# Editing a minibinder against a GGDEF domain-containing protein

The target is a GGDEF domain-containing protein from *Inconstantimicrobium porci*.

Target sequence: MWDRNQHNKISMMFIDIDDFKIYNDLFGHLSGDDILKKVSSILMDKVDGKGIVSRYGGDEFAIILPDIGEEEAVTIAESIIKETAVIHKDDDSVFSKITVSIGISVYPDRASNEQELVKSADDALYRAKIFNKNRIETYTFLHTHTACVFFMLFILCK

Starting binder sequence: NSDEHKRPLALIANVEGSLYHIVVEADPDDEESIREAAQREIARIFGDPDGEYEMSASYFEVV

Computed backbone of the complex, before any changes:
């Protein structure tokens, strides 16, 4: 019983709805709340009892996946990306596309404790958002050193 | 006193060098209440109702 609460491997995902503030500004907060509910339902469906879906920061989501490694976490995240892209499938509006960005990290592979796990997953989400959105990023030590404009010129400086 | 503010919170907790994933009911704005709930749940898991454990945790409000 107690052994099932102690985990030697935990994957963490942070999910942010792309341009959500813009969506709320265009369509109102009631419409935004509906999107949050739809995204929540997709997350719970795709996680399918392998972890717990939570809110983070009010309009972001966190998923804790105990005993799940990076490869399986990415597979789950890919299914989330695919399903969120069709939220407005029955809507004639071409301006209502909803996408998410996802950051992933894995204990102990990429983080040595809970604080590092949370921080590194958040850093991966940040990279997903600045590099084009609507994407999955996994944390690597190499990518945390390429945050500025000149990182393309200094990739070899890692 | 304010049970209406309690929410299910998912925790990743480092308890004396090991990582635990637990869910507790607590007010997300009351960190002491969260710590007390986490202590009780860890004590229950270890089978020691009077145990106190050194821990740190990150927590998230369950959807």
């Amino acid at each position: 019983m107690w052994d099932r609460n102690q985990h030697n491997k935990i994957s963490m995902m942070f999910i942010d709805i792309d341009d959500f503030k813009i969506y709320n500004d265009l369509f109102g907060h009631l419409s935004g709340d509906d999107i949050l509910k739809k995204v929540s339902s997709i997350l719970m469906d795709k996680v399918d009892g392998k972890g717990i879906v939570s809110r983070y920061g009010g309009d972001e989501f966190a998923i804790i996946l105990p005993d799940i490694g990076e490869e399986e976490a990415v597979t789950i995240a890919e299914s989330i990306i695919k399903e969120t892209a069709v939220i407005h499938k029955d809507d004639d509006s071409v301006f209502s596309k909803i996408t998410v960005s996802i950051g992933i990290s894995v204990y102990p592979d990429r983080a040595s404790n809970e604080q590092e796990l949370v921080k590194s997953a958040d850093d991966a989400l940040y990279r997903a958002k600045i590099f084009n959105k609507n994407r999955i990023e996994t944390y690597t030590f190499l990518h945390t050193h390429t945050a500025c404009v000149f990182f393309m010129l200094f990739i070899l400086c890692k | 006193n304010s049970d209406e503010h309690k929410r299910p919170l998912a925790l990743i907790a480092n308890v004396e060098g090991s990582l635990y994933h637990i869910v507790v009911e607590a007010d997300p704005d009351d960190e002491e209440s969260i710590r007390e709930a986490a202590q009780r749940e860890i004590a229950r898991i270890f089978g020691d109702p009077d145990g106190e454990y050194e821990m740190s945790a990150s927590y998230f409000e369950v959807v």

All structures and binding effects described here are computed predictions, not experimental findings.

## H21F and E61P

The H21F/E61P variant is predicted to engage the target more strongly than the starting design. Binder F21 keeps the histidine's contacts with target I52, I64 and P66 and adds W2, but loses the hydrogen bonds to N5. Binder residue 61 trades a backbone bond with target R55 for one with S54. Phenylalanine may suit the nonpolar patch better, although the pose shifts and neither edit is isolated. Both are carried forward.

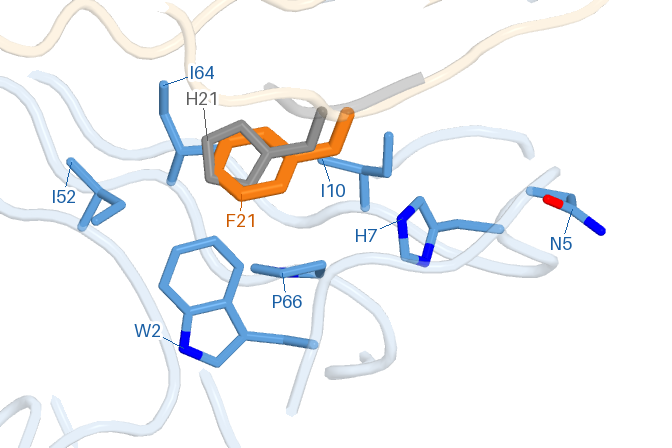
H21F near target W2, I52, I64 and P66, with the old side chain gray, the new one orange and target residues blue. In every panel, a dashed line is a polar contact in that particular model; only those that persist from model to model count as bonds in the text.

## I12R, F21Y, I45G and S58M

This variant is dropped, with far worse predicted binding and no reliable pose. Binder I12 normally lies against target I64, E114 and L117, a largely nonpolar setting that may reject arginine. The other edits also alter interface residues, so the cause is unresolved.

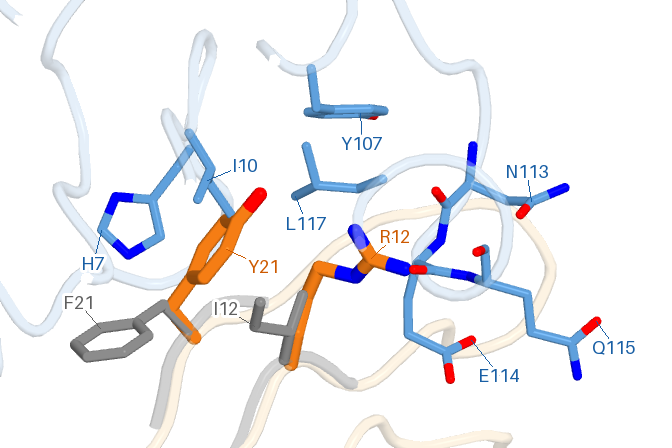
F21Y and I12R laid onto the earlier design's pose, near target H7, I10, E114 and L117.

## F21V

Relative to the best design so far, F21V greatly raises predicted affinity and is kept. Valine gives up target W2 and I52, retains I64 and P66, and gains contacts with H7 and I10, including a backbone hydrogen bond to H7. Binder N14 also gains a hydrogen bond to target E114. A compact, β-branched side chain probably lets this strand sit closer to the target.

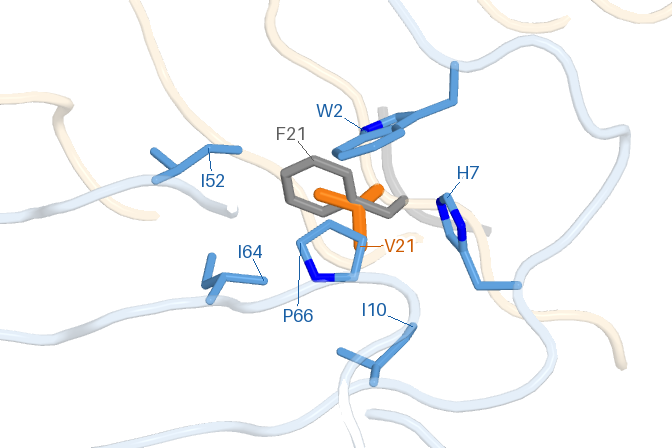
F21V among target W2, H7, I10, I52, I64 and P66.

## R35D and V63L

For R35D with V63L, the predicted binding verdict is neutral, and neither is adopted. Binder residue 35 has no persistent target contact before or after. L63 keeps the backbone bond to target V53 and exchanges S54 and R55 for S40 and M44, apparently an even trade.

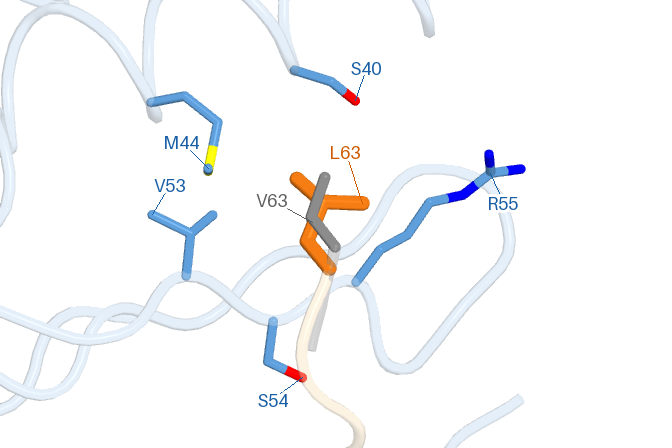
V63L beside target S40, M44, V53, S54 and R55.

## S56D

The S56D variant is modelled to engage the target less strongly than the best design so far, and serine stays. Binder S56 hydrogen-bonds to target E114, whereas aspartate only grazes it, and binder N14 loses its bond to E114 too. Replacing a hydroxyl donor with a negative charge probably repels the glutamate.

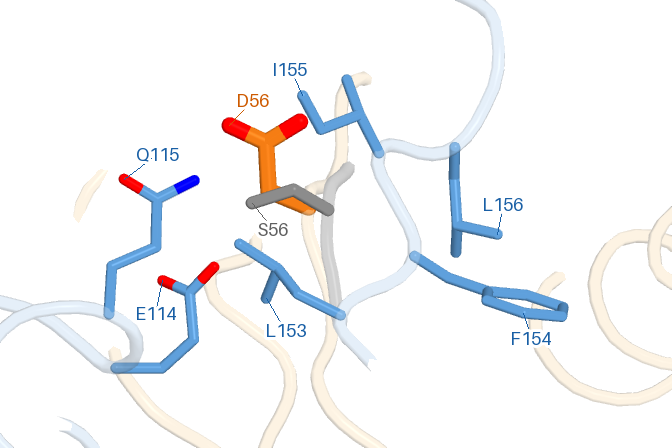
S56D near target E114, Q115 and I155.

## Y20T, I34M, E41F and F60V

This combination is rejected, as predicted binding is far worse and no convincing pose emerges. Binder F60 ordinarily nestles among target M12, F14, S54, Y56, A62, I64 and V118. Valine would probably underfill that pocket, though Y20T also removes a ring lying against target N5 and Q6.

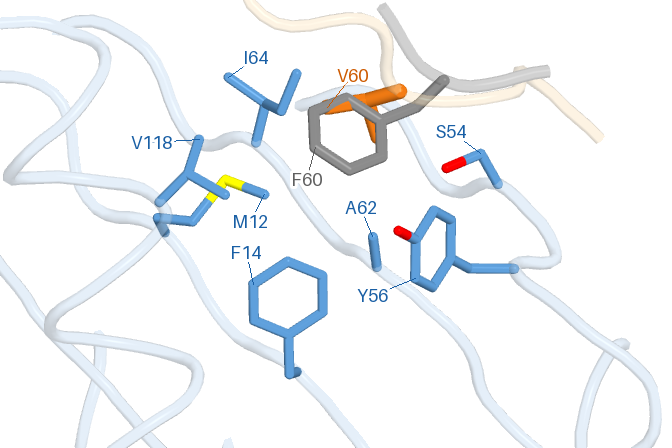
F60V among target M12, F14, Y56, A62, I64 and V118.

## A10L, V21F, R35S and M55L

Together these edits sharply lower predicted affinity, leave the pose uncertain and are discarded. V21F reverses an earlier large gain, while A10L adds bulk where the binder meets target I52. Crowding is plausible but unproven. Binder residues 35 and 55 had no stable target contacts to lose.

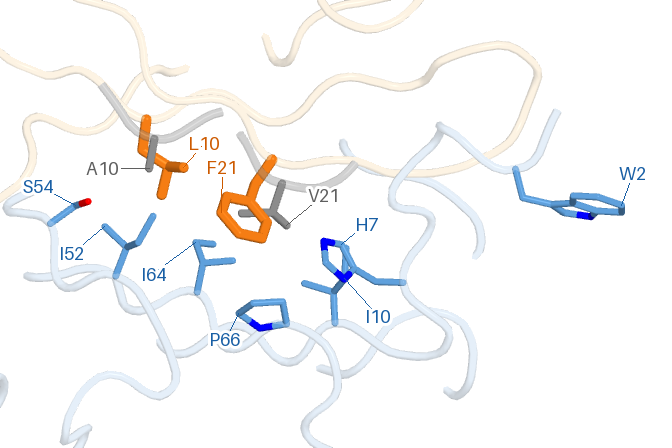
V21F and A10L near target I10, I52, I64 and P66.

## S18K, E25M, I34V and S56T

For these four edits, the computed binding verdict is favorable, and all are carried forward. Binder T56 preserves the hydrogen bond to target E114 and adds contact with I155, while V34 newly meets target F154. Binder K18 still touches target Q6 but loses serine's hydrogen bond, and residue 25 remains uninvolved. Backbone pairing also appears between binder L19 and target H7, and between binder V21 and target N5. Better packing and pairing could explain the gain, but no single edit can be credited.

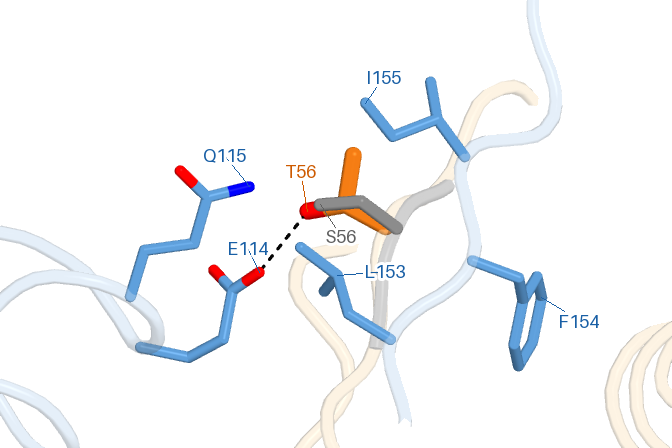
S56T beside target E114, F154 and I155.

## I12H, Q39Y, F60L and P61N

This variant is expected to engage the target far less strongly than the best design so far and, with no dependable pose, is set aside. The edits replace the binder's pocket-filling F60, its I12 against target I64 and E114, and its P61 against target Y56. Binder Q39 only brushed target L156. Poorer nonpolar packing is a plausible cause.

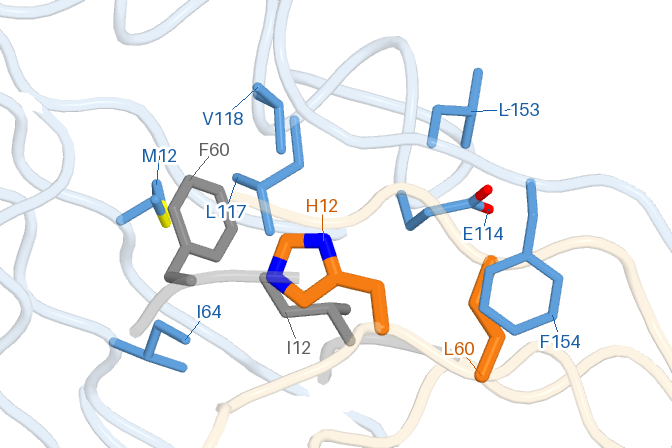
F60L and I12H laid onto the earlier design's pose, near target M12, I64, E114 and V118.

## Y20M and I45P

The Y20M/I45P variant is dropped for far worse predicted binding. Binder residue 20 moves from target N5 and Q6 to R4, and P45 loses isoleucine's contacts with target W2 and N5. Backbone pairing with target N5 and R55 also disappears. Both edits may loosen the hold on the target's N-terminus, and proline could distort the binder's helix.

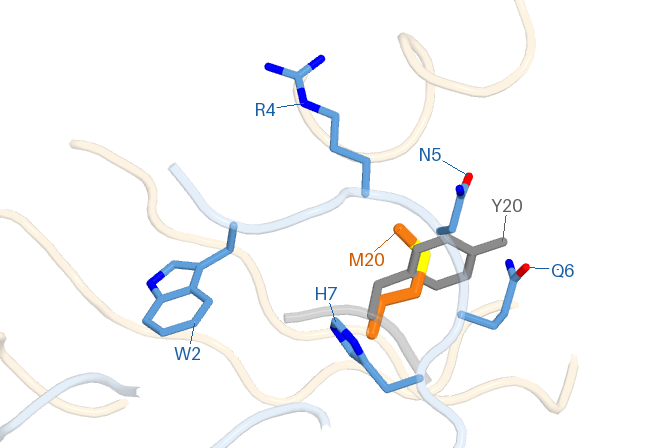
Y20M near target R4, N5 and Q6.

## Y20F

Against the best design so far, Y20F lowers predicted affinity, so tyrosine stays. The ring still touches target N5 and Q6 and adds W2, yet binder V21 and P61 lose their backbone pairing with target N5 and R55. Tyrosine's hydroxyl may help position the strand, although it shows no hydrogen bond to the target.

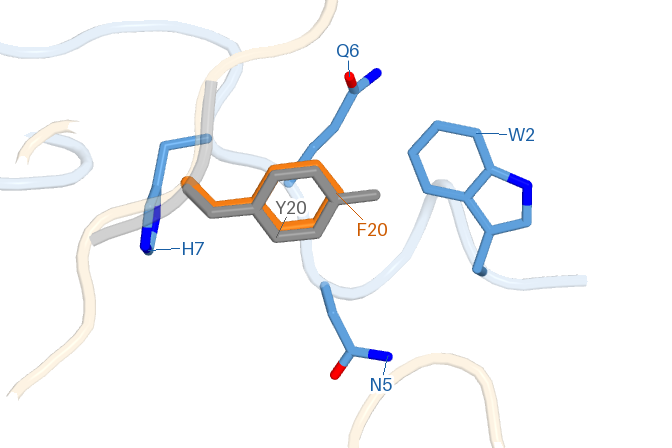
Y20F beside target W2, N5 and Q6.

## V21H and E31Q

For V21H with E31Q, the predicted verdict is strongly unfavorable, and neither is kept. Binder H21 retains the backbone bond to target N5 but exchanges H7 and I10 for I52. Binder residue 31 shifts from target F154 to I155. The result fits a preference for compact, nonpolar valine at position 21, though E31Q may contribute.

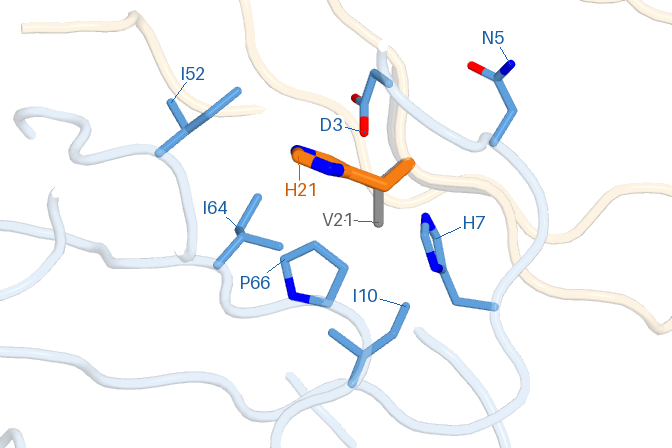
V21H among target N5, H7, I10, I52, I64 and P66.

## L19M, I22Q, R35L and Y59I

This variant is predicted to engage the target much more weakly than the best design so far and is discarded. Binder M19 keeps leucine's contacts and adds target N113, but Q22 scarcely reaches target N5. Binder L35 and I59 lose their predecessors' contacts with target M152, F154 and L156. These losses around both ends of the target chain seem likelier causes than L19M.

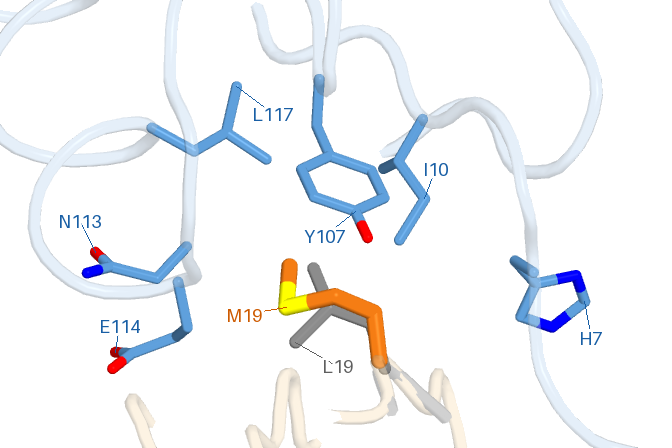
L19M near target H7, I10, Y107, N113 and E114.

## N14H and L19R

This pair is rejected, with far worse modelled binding and no trustworthy pose. Binder N14 supplied a hydrogen bond to target E114, and L19 rested against target I10, Y107 and E114. Arginine might pair with the glutamate, but probably fits poorly beside the two hydrophobic residues. Histidine's share is unknown.

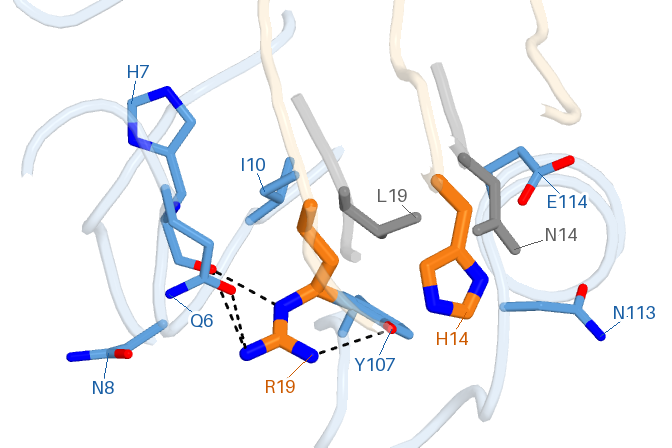
L19R and N14H near target H7, I10, Y107 and E114.

## L19E and Y59F

Compared with the best design so far, L19E with Y59F greatly lowers predicted affinity, yields no credible pose and is not adopted. Y59F preserves the binder ring that met target M152 and F154. L19E is the likelier cause, since it would put a negative charge beside target E114 and nonpolar I10.

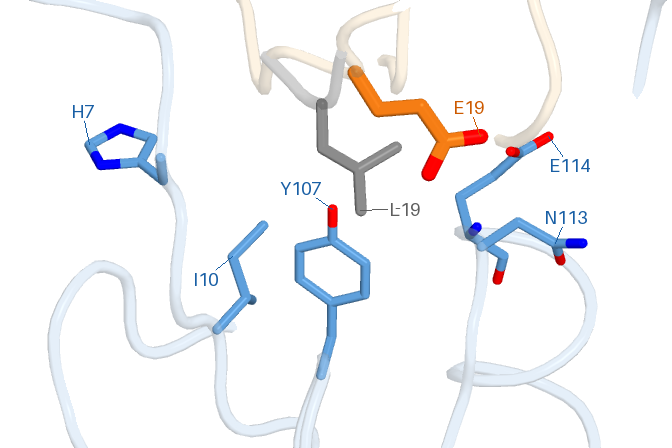
L19E laid onto the earlier design's pose, near target I10, Y107 and E114.

## E31P and E54Q

For E31P with E54Q, the computed binding verdict is unfavorable, and both are dropped. Binder residue 31 loses target F154, and residue 54 loses its faint contacts with target L156 and K158. Binder V21 and I45 also lose interactions with target N5. Proline may disturb the helix, and glutamine may forfeit a weak attraction to the lysine.

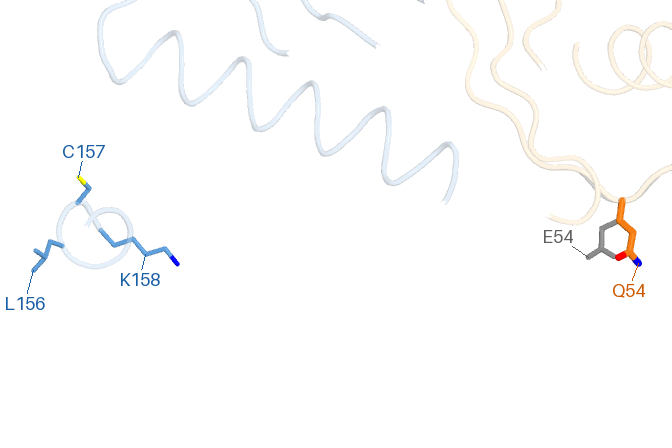
E54Q near target L156, C157 and K158.

## V63P

The V63P variant is expected to engage the target far less strongly than the best design so far, so valine stays. Binder V63 pairs its backbone with target V53 and contacts V53, S54 and R55. Proline loses that bond and only skims these residues, while binder P61 and V62 lose interactions with target R55 and I52. Proline's lack of an amide hydrogen probably breaks the pairing, which leucine preserved.

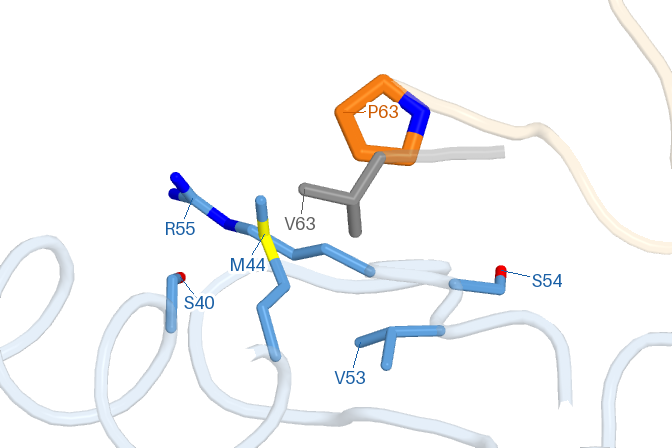
V63P beside target V53, S54 and R55.

## V34T

The V34T variant is dropped, with far worse predicted binding. Binder V34 touches target F154, whereas threonine makes no lasting contact. The two side chains are similar in shape, so exchanging a methyl for a hydroxyl probably spoils a hydrophobic contact.

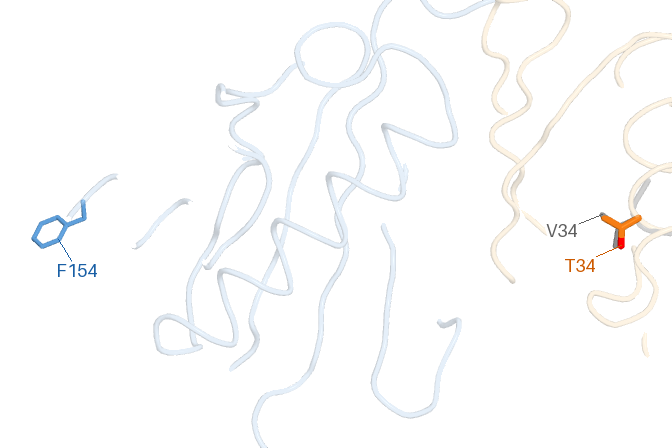
V34T beside target F154.

## The final design

The best design overall carries S18K, H21V, E25M, I34V, S56T and E61P. It has a confidently modelled interface and far better predicted binding than the start.

Final binder sequence: NSDEHKRPLALIANVEGKLYVIVVMADPDDEESVREAAQREIARIFGDPDGEYEMTASYFPVV

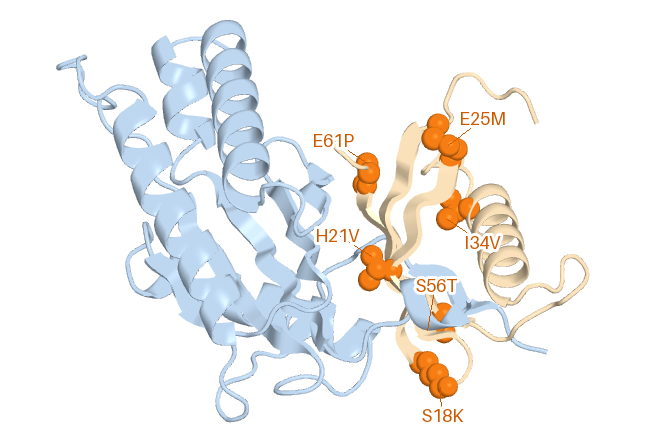
The final complex, with the target pale blue, the binder pale orange and side chains that differ from the start as orange spheres.

## What the target wants from a binder

The predictions favor backbone pairing from binder residues 19 and 21 to target H7 and N5, and from binder residues 61 and 63 to target R55 and V53. Single edits give the clearest side-chain preferences on the binder: valine at 21 against target I10, I64 and P66, tyrosine at 20 beside target N5 and Q6, nonpolar valine at 34 against target F154, and a small hydroxyl-bearing residue at 56 for target E114.

Combined edits suggest, less firmly, keeping binder F60 in the pocket around target M12 and F14, hydrophobic residues at binder 12, 19 and 45, and binder N14 facing target E114. Binder E31, R35 and Y59 also appear useful around target F154.

The predictions disfavor acidic residues near target E114, charge at binder 19, bulky rings at 21, a polar group at 34 and proline at 63, where the backbone needs to donate a hydrogen bond.